# Designing a minibinder against a bacterial regulatory domain protein

The site on this bacterial regulatory domain protein posed a mixed chemical problem. Its helices presented greasy side chains flanked by charged ones, while a neighboring loop exposed polar backbone, and a binder had to accommodate all of these with one surface. Every structure and change in binding described here came from a computer's assessment of predicted complexes, and none was measured.

Target sequence: MPGEVQPVDVDVDEIVRKVYLKAIDVVGGLRRLVEYRNLTWVPSLIEASYIVVLHELYNKTADEIAEFLGISSSTVYNVLRADTEKVLEKLEEERQEKDLRTHVAGGIAKLAFHELLKSGEIEKL

Starting minibinder, 94 residues: GEESEEELEEELEALIDEYFHELAKRLVKIVDDDEVGKLFFLEFLTKADIRFDEAKNPKELREVFKEFVKNYKELEKEYKKLKKEEEKKKKKKQ

Predicted complex (target, then binder):
């Protein structure tokens, strides 16, 4: 009977807590987490963890989960179909984009400054 | 006009991202990177998200942010209380 809900002595809240606490480790811990550019997805982690647990361990349908949590079925489907392979790559790219933008802007500014010096449009003091 | 509404939405989104990041950075200085600390971190950010979603303009967002920052010492006290409660749970289970 794979996927059948376990006896009442299993605490759904405890299992879900383990999932979203482990999710922080998946992204590298609290100190790594705050280095990401956008953190507004983090509060959604608890709700997403309920969706995953209710579906995978309690064999609930997406519609049953949406009704239980008081959210749209569209939200539930989006969580259940999320691509696990690419999510970490996307987070790392967003983290690195801030540093890259500053480097590019700095390089261009230095080039522009040197061009103005060469043309005589600005002078060294 | 639609341009004015789009500019407000962009300003609110940018402010929320900035305030969220600042609150998170301050909180990781208080909590340990363990089960209790992670739980406190997530619960705090969830409360902040709810409060930021209630704000309709940048002034209301700043008041919410200031409220959370003002209670920084109370956050530390609550964290220590939570750690004590979790240690009591571990002793009862042993």
């Amino acid at each position: 009977m794979p996927g059948e809900v376990q006896p009442v002595d299993v605490d759904v809240d405890e299992i879900v807590r383990k999932v979203y606490l482990k999710a922080i480790d998946v992204v590298g811990g609290l100190r790594r987490l705050v280095e990401y550019r956008n953190l507004t997805w983090v509060p959604s982690l608890i709700e997403a963890s309920y969706i995953v647990v209710l579906h995978e361990l309690y064999n609930k349908t997406a519609d049953e989960i949406a009704e239980f949590l008081g959210i749209s079925s569209s939200t539930v489907y989006n969580v259940l179909r999320a691509d696990t392979e690419k999510v970490l790559e996307k987070l790392e790219e967003e983290r690195q984009e801030k540093d890259l933008r500053t480097h590019v802007a700095g390089g261009i500014a230095k080039l522009a400054f040197h061009e103005l010096l060469k043309s005589g449009e600005i002078e060294k003091l | 006009g639609e341009e004015s509404e789009e500019e407000l939405e962009e300003e609110l989104e940018a402010l929320i991202d900035e305030y969220f990041h600042e609150l998170a950075k301050r909180l990781v200085k208080i909590v340990d990177d363990d089960e209790v600390g992670k739980l406190f971190f997530l619960e705090f950010l969830t409360k902040a998200d709810i409060r930021f979603d209630e704000a309709k303009n940048p002034k209301e967002l700043r008041e919410v942010f200031k409220e959370f920052v003002k209670n920084y010492k109370e956050l530390e006290k609550e964290y220590k209380k939570l750690k004590k409660e979790e240690e009591k749970k571990k002793k009862k289970k042993q």

In the starting model, the binder's first helix lay against the target from Leu30 to Pro43, a stretch that includes the Arg37 to Thr40 loop. Its second helix covered target Tyr20, Leu21, Ile24 and nearby nonpolar residues. Each mutant was made from the best design so far, called the incumbent, and compared with it. Edits always refer to binder residues.

Mutant 1. Ile16Val+Phe20Trp+Asp32Glu+Leu39Phe enlarged two interface residues: binder Phe20 had rested on target Leu39, Thr40 and Pro43, and binder Leu39 on target Arg17, Tyr20 and Leu21. The other two positions only grazed the target. The set was predicted to weaken binding and was dropped. The tryptophan traded target Thr40 for Val42, and the new phenylalanine kept only target Arg17, suggesting that the larger rings fitted these patches less well.

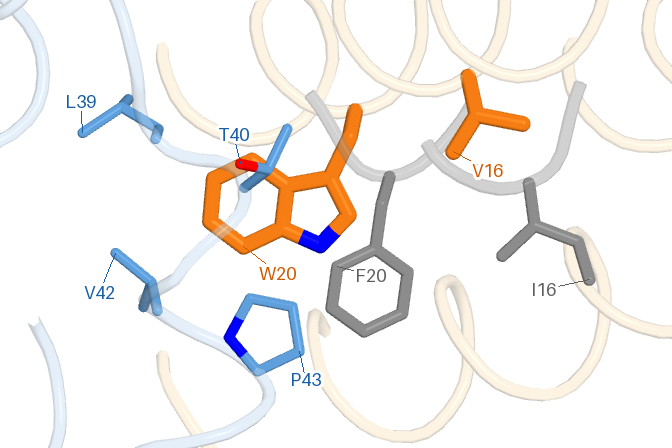
Phe20Trp and Ile16Val, with old side chains in gray, new ones in orange, and target Leu39, Thr40, Val42 and Pro43 in blue. Each close-up shows one of several predicted models, with close polar atoms joined by dashes; the text counts only contacts that most of the models share.

Mutant 2. Asp34Ser+Glu35Asp altered the start of the second helix, where Asp34 had no lasting contact and Glu35 leaned on target Leu21. The pair was predicted to be tolerated, without enough gain to displace the incumbent. Binder Asp35 still reached target Leu21, so glutamate's extra length seemed dispensable.

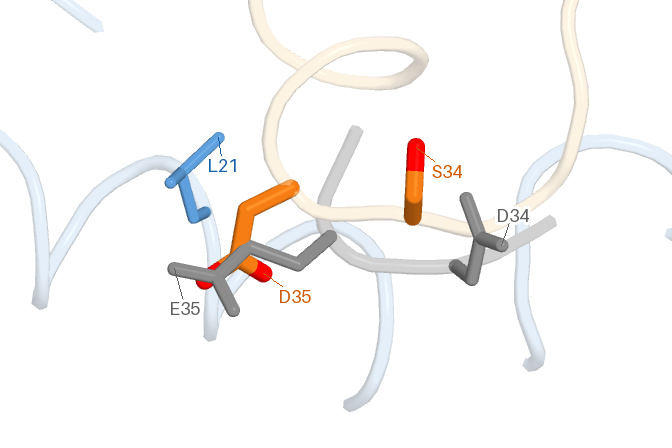
Glu35Asp and Asp34Ser beside target Leu21.

Mutant 3. Ala24Arg+Val31Gln put long polar side chains where Ala24 had brushed target Val34 and Leu39, and Val31 had brushed target Leu30. This was expected to hurt badly, and no reliable bound arrangement emerged. A residue with little contact may still sit in a tight space, and arginine perhaps lacked room.

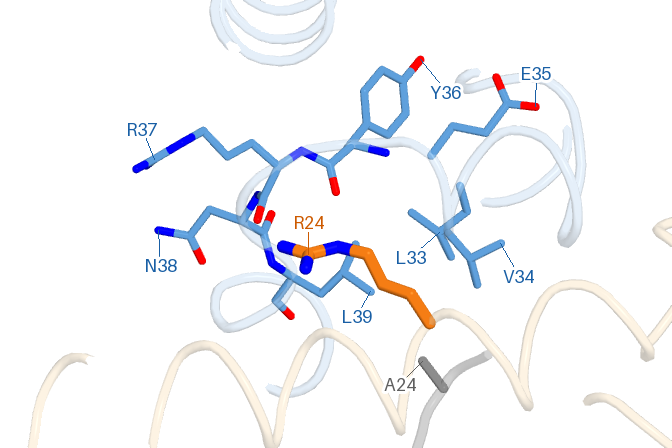
Ala24Arg laid onto the incumbent's pose, with target residues Leu33 through Leu39.

Mutant 4. In Asp17Ser+Val28Trp, both on the first helix, the aspartate had skimmed the target's Arg37 to Thr40 loop and the valine had sat against target Leu30 and Val34. Predicted binding weakened sharply. The binder could not be placed with confidence, so crowding by the bulky tryptophan was only a plausible guess.

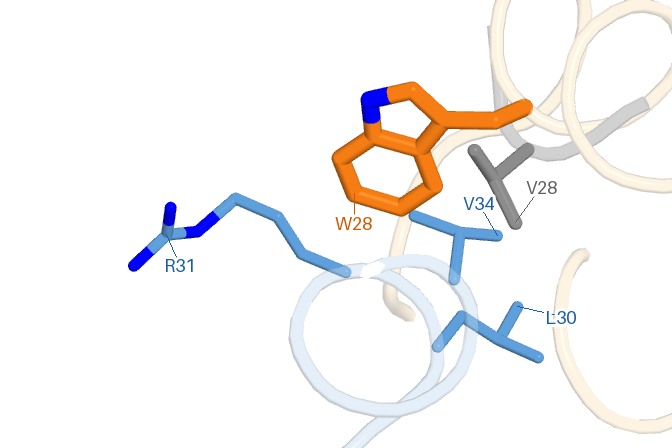
Val28Trp with target Leu30, Arg31 and Val34.

Mutant 5. Asp17Glu+Ala24Ser+Glu35Asp+Lys38Arg preserved every charge. Binder Lys38 had stretched across target Leu21, Ile24 and Leu30 and formed a salt bridge with target Asp25; binder Glu35 met target Leu21, and the other two made glancing contacts. The combination was predicted to be very damaging and gave no dependable complex. Since Glu35Asp had been tolerated earlier, suspicion fell on the other edits, which changed shape or polarity.

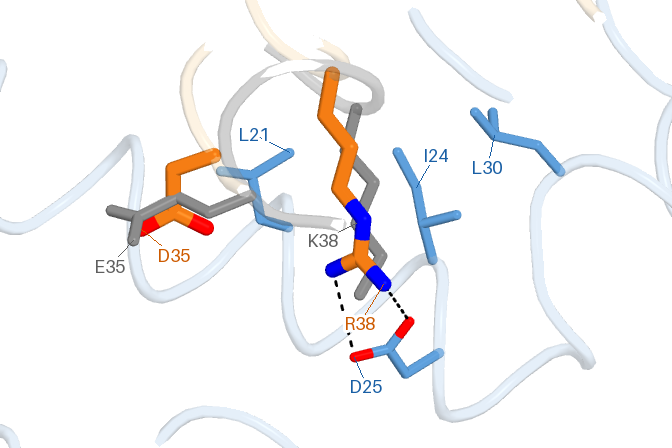
Lys38Arg and Glu35Asp near target Leu21, Ile24, Asp25 and Leu30.

Mutant 6. Leu39Lys+Phe41Gln made two second-helix residues polar. The leucine had covered target Arg17, Tyr20 and Leu21, and the phenylalanine target Leu30, Leu33 and Val34. Binding was predicted to weaken greatly, and the binder found no convincing position. Polar groups pay to shed water, and these largely greasy patches probably offered little in return.

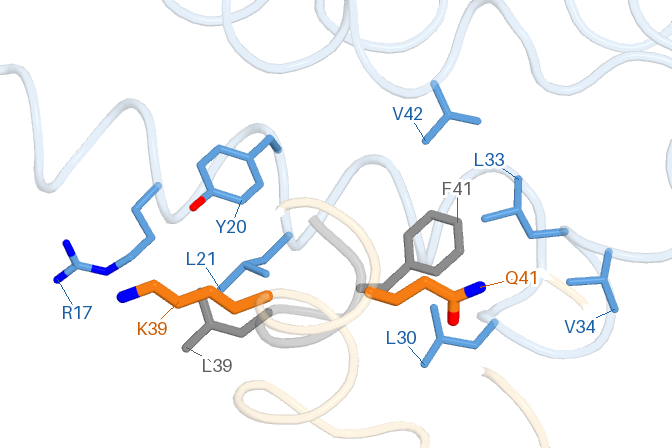
Phe41Gln and Leu39Lys among target residues including Arg17, Tyr20, Leu21, Leu30, Leu33 and Val34.

Mutant 7. Val36Ile+Glu54Lys+Phe65Met+Leu82Ala changed second- and third-helix residues that had no persistent contact with the target. The expected effect was neutral, and the incumbent stayed. The replacements also remained off the interface, which likely explained the result, although binder His21 picked up contact with target Arg37.

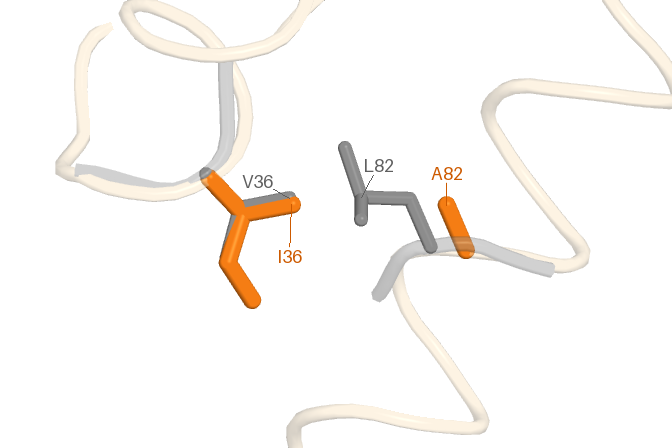
Val36Ile and Leu82Ala, with no target residue near enough to draw.

Mutant 8. Ala24His+Leu39Lys replaced the alanine near target Val34 and Leu39, along with the leucine on target Arg17, Tyr20 and Leu21. The pair was expected to hurt severely, and the model settled on no trustworthy placement. Histidine may have been too large, or lysine unwelcome beside target Arg17; neither edit was tested alone.

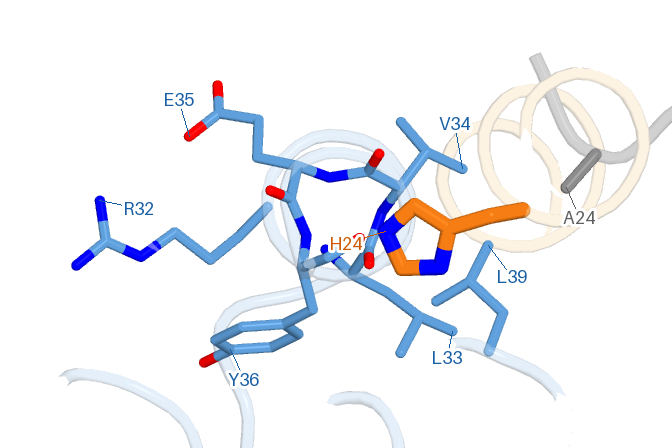
Ala24His laid onto the incumbent's pose, with target Arg32 through Tyr36 and Leu39.

Mutant 9. Asp17Gln+Phe20Met+His21Asn+Glu35Asp mostly reworked the face opposite the target loop. Asp17 had skimmed that loop, Phe20 had covered target Leu39, Thr40 and Pro43, and His21 had touched target Leu39 while hydrogen bonding to the backbone of target Val34. Binder Glu35 lay on target Leu21. The set was predicted to strengthen binding and became the incumbent. Binder Gln17 lay against target Asn38 and Thr40 and hydrogen bonded to the backbone of target Arg37, while binder Asn21 bonded to the backbone of target Arg37 and Leu39. The methionine kept target Leu39 and Pro43, and the aspartate kept target Leu21. Amides can both donate and accept hydrogen bonds, which plausibly suited the exposed backbone, though no single edit could be credited.

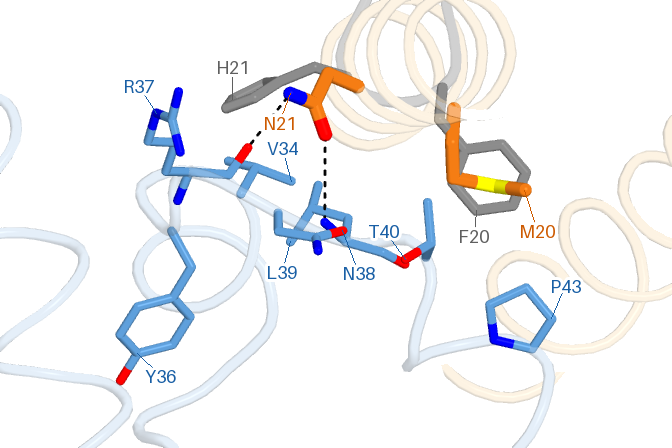
His21Asn and Phe20Met with target Val34, Tyr36 through Thr40, and Pro43.

Mutant 10. Gln17Asn+Phe41Ile shortened the amide on the target loop and removed the ring covering target Leu30, Leu33 and Val34. These edits were predicted to be highly damaging. Binder Asn17 made no lasting contact, Ile41 reached only target Leu30, and binder Asn21 lost its bond to target Leu39. Both replacements apparently kept the general chemistry but lacked the reach.

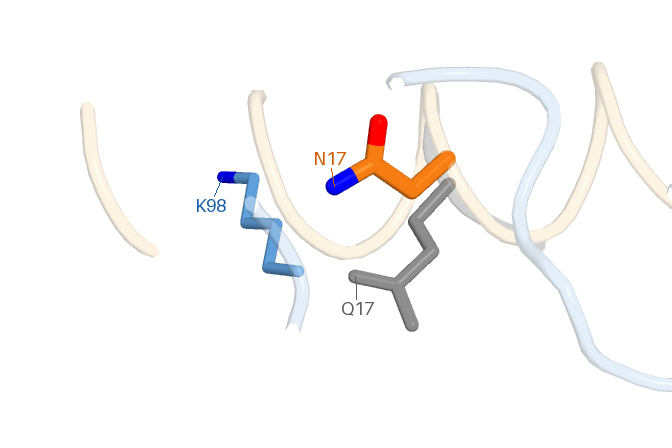
Gln17Asn with the old binder laid onto the new pose, showing target Lys98.

Mutant 11. Gln17Ser+Asn21Leu+Asp33Tyr+Thr46Met replaced both loop-binding amides, an aspartate resting on target Leu30, and a threonine grazing target Pro43 and Ile46. A large loss of binding was predicted, with no credible docked structure. Leucine's side chain cannot hydrogen bond, so losing hold of the target backbone was one reasonable explanation among several.

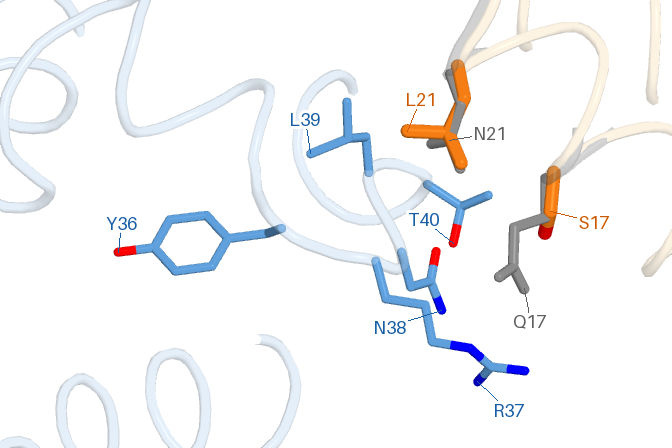
Asn21Leu and Gln17Ser laid onto the incumbent's pose, beside target Tyr36 through Thr40.

Mutant 12. Gln17Leu+Phe41Tyr made the glutamine on the target loop nonpolar and added a hydroxyl to the ring on target Leu30, Leu33 and Val34. Together they were expected to hurt greatly. The binder shifted: its Leu17 held no steady contact, its Tyr41 kept only target Leu30, and its Asn21 lost the backbone bonds. Each edit seemed to bring mismatched polarity to its patch.

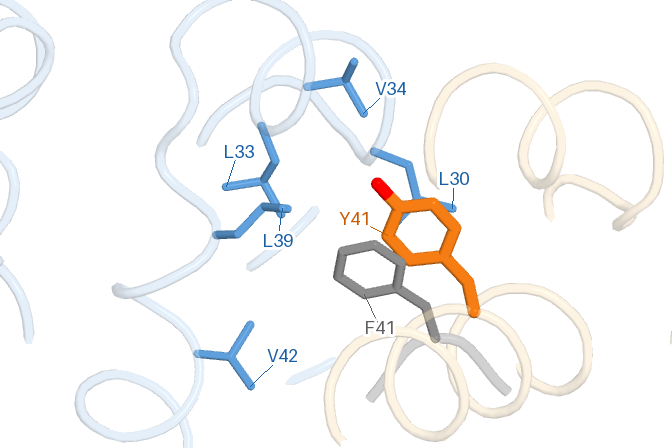
Phe41Tyr with target Leu30, Leu33, Val34, Leu39 and Val42.

Mutant 13. Glu43Ser+Thr46Val lay on the second helix, where Glu43 had no lasting contact and Thr46 only grazed target Pro43 and Ile46. The pair was predicted to be advantageous and was carried forward as the new incumbent. Binder Val46 settled on target Pro43, and binder Val28 gained target Arg31. Valine resembles threonine with a methyl in place of the hydroxyl, which probably suited the nonpolar proline ring, although Glu43Ser may also have contributed.

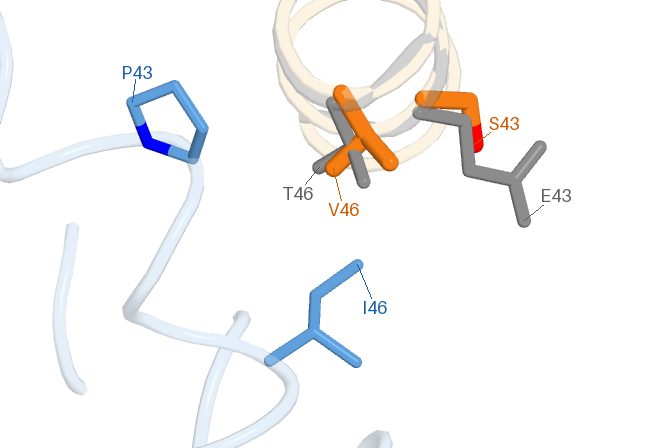
Thr46Val and Glu43Ser with target Pro43 and Ile46.

Mutant 14. Asn21Lys+Leu39Arg put positive charges in place of the asparagine bonded to the target loop and the leucine, which by now rested on target Tyr20. This was predicted to weaken binding drastically. The binder moved, and neither new residue kept a stable contact. Lost backbone bonds and repulsion from target Arg17 or Arg37 were possible causes.

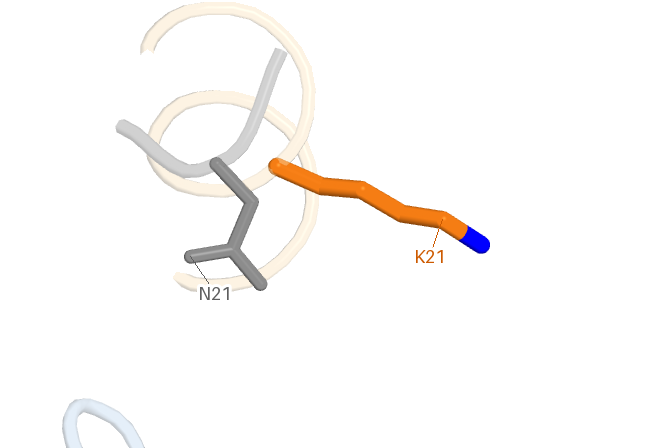
Asn21Lys with the old binder laid onto the new pose and no target residue close enough to draw.

Mutant 15. Val28Phe+Leu42Met exchanged nonpolar residues, the valine having touched target Leu30, Arg31 and Val34, and the leucine target Tyr20 and Ile24. The exchange was expected to hurt. Both replacements kept those partners, and Met42 even added target Val42, Leu45 and Ile46, but binder Gln17, Met20 and Asn21 each lost some packing against the target loop. Extra bulk in one place may have eased the binder away from another.

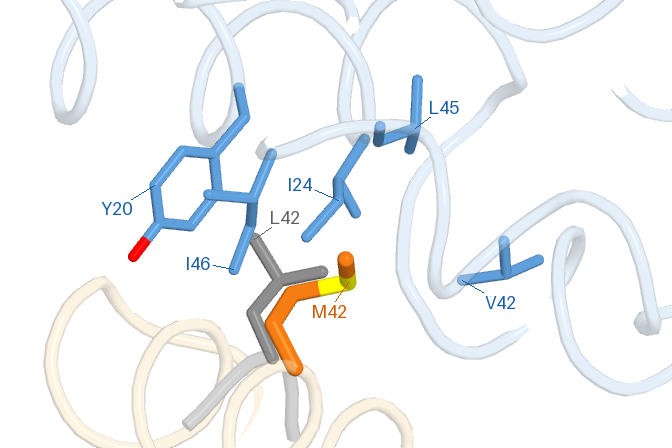
Leu42Met among target Tyr20, Ile24, Val42, Leu45 and Ile46.

Mutant 16. Gln17Tyr+Lys25Arg+Asp33Gln+Leu45Phe spanned the interface. The glutamine had met target Asn38 and Thr40, the lysine had grazed target Val34, the aspartate had bonded to the backbone of target Leu30, and the leucine had touched target Val42. The set was predicted to be severely damaging. With no reliable complex to inspect the cause stayed unclear, though either new ring might have been too big.

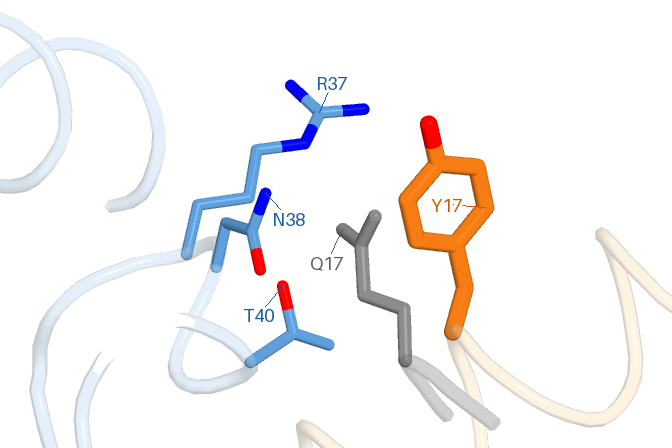
Gln17Tyr laid onto the incumbent's pose, near target Arg37, Asn38 and Thr40.

Mutant 17. Met20Tyr+Val28Asn changed the methionine on target Leu39, Thr40 and Pro43 and the valine on target Leu30, Arg31 and Val34. Computed binding weakened steeply, and the binder's placement became uncertain. Both edits brought polar groups to mostly nonpolar contacts, which probably made burial costly.

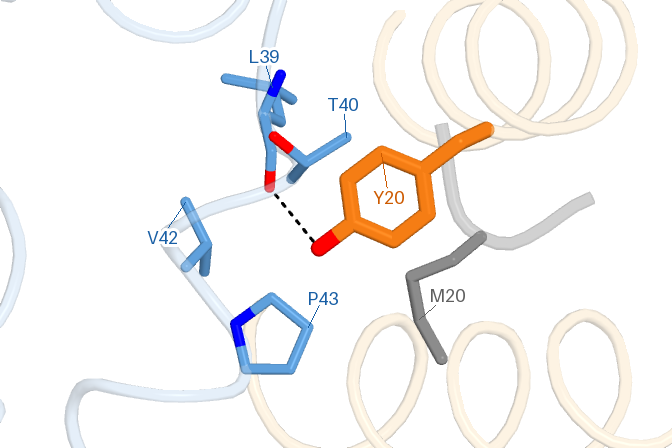
Met20Tyr with target Leu39, Thr40, Val42 and Pro43.

Mutant 18. Lys25Asp+Val28Phe+Asp33Met+Val46Ile altered three residues facing the target's Leu30 to Val34 stretch, plus the valine on target Pro43. They were expected to hurt a great deal. Binder Asp25 formed a salt bridge with target Arg31 and Ile46 added target Val42, but the binder shifted. Its Phe28 lost target Val34, its Met33 lacked the backbone bond to target Leu30, and its Gln17 left target Asn38 and Thr40. The new contacts apparently could not repay that displacement.

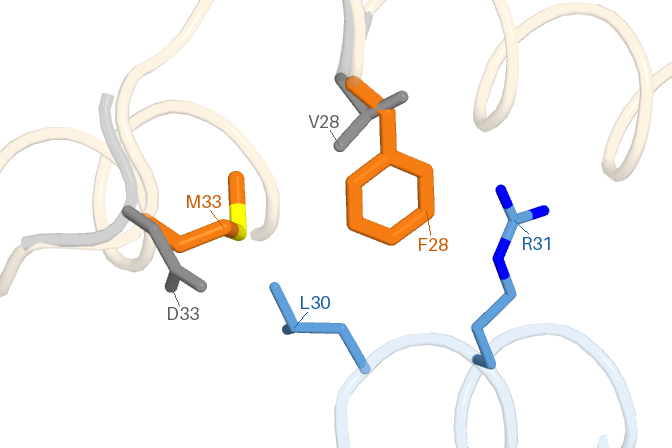
Val28Phe and Asp33Met with the old binder laid onto the new pose, beside target Leu30 and Arg31.

Mutant 19. In Val31Ala+Asp35Trp+Gly37Ala+Leu39Glu, the valine and glycine had lightly touched target Leu30, the aspartate had rested on target Leu21, and the leucine on target Tyr20. Binding was predicted to be far weaker. Yet binder Glu39 made a salt bridge with target Arg17 and a hydrogen bond to target Tyr20, and the tryptophan covered target Arg17 and Leu21. Although binder Gln17 lost target Thr40, the contacts did not explain so large a drop; stripping water from the glutamate may have played a part.

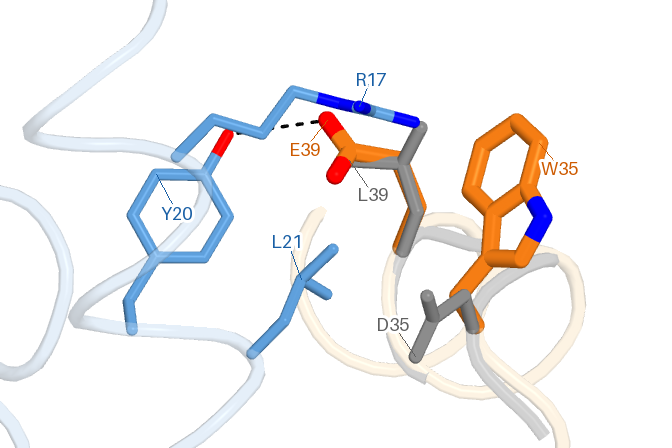
Leu39Glu and Asp35Trp with target Arg17, Tyr20 and Leu21.

The best design overall was mutant 13, which carried Asp17Gln+Phe20Met+His21Asn+Glu35Asp+Glu43Ser+Thr46Val. It was predicted to bind far better than the start, and its interface was modelled with confidence.

Final sequence: GEESEEELEEELEALIQEYMNELAKRLVKIVDDDDVGKLFFLSFLVKADIRFDEAKNPKELREVFKEFVKNYKELEKEYKKLKKEEEKKKKKKQ

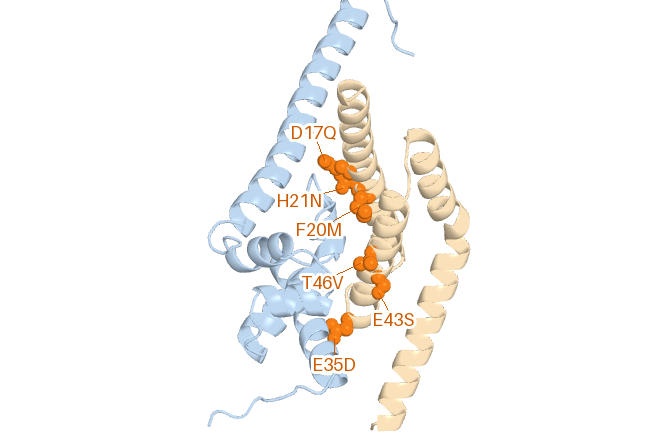
The whole final complex, with the target in pale blue, the binder in pale orange, and side chains that differ from the start as orange spheres.

Because edits always came in groups, the preferences of single positions remained inferences. At the target loop, the predictions favored neutral amides of particular lengths: binder Asn21 hydrogen bonded to the backbone of target Arg37 and Leu39, and binder Gln17 lay against target Asn38 and Thr40, though its own backbone bond was absent from the final model.

Across the greasy surface they favored nonpolar side chains of matched size. Binder Met20 and Val46 met target Pro43, binder Val28 and Phe41 covered target Leu30 and Val34, binder Leu39 and Leu42 shared target Tyr20, and binder Leu45 touched target Val42. Alongside these, binder Lys38 paired with target Asp25, and binder Asp33 bonded to the backbone of target Leu30.

The predictions disfavored mutants that enlarged binder Ala24 or Val28, put a charge at binder position 39, made binder Phe41 smaller or more polar, or replaced either amide. Added salt bridges or wider packing brought no predicted benefit when they came with a looser hold on the target loop.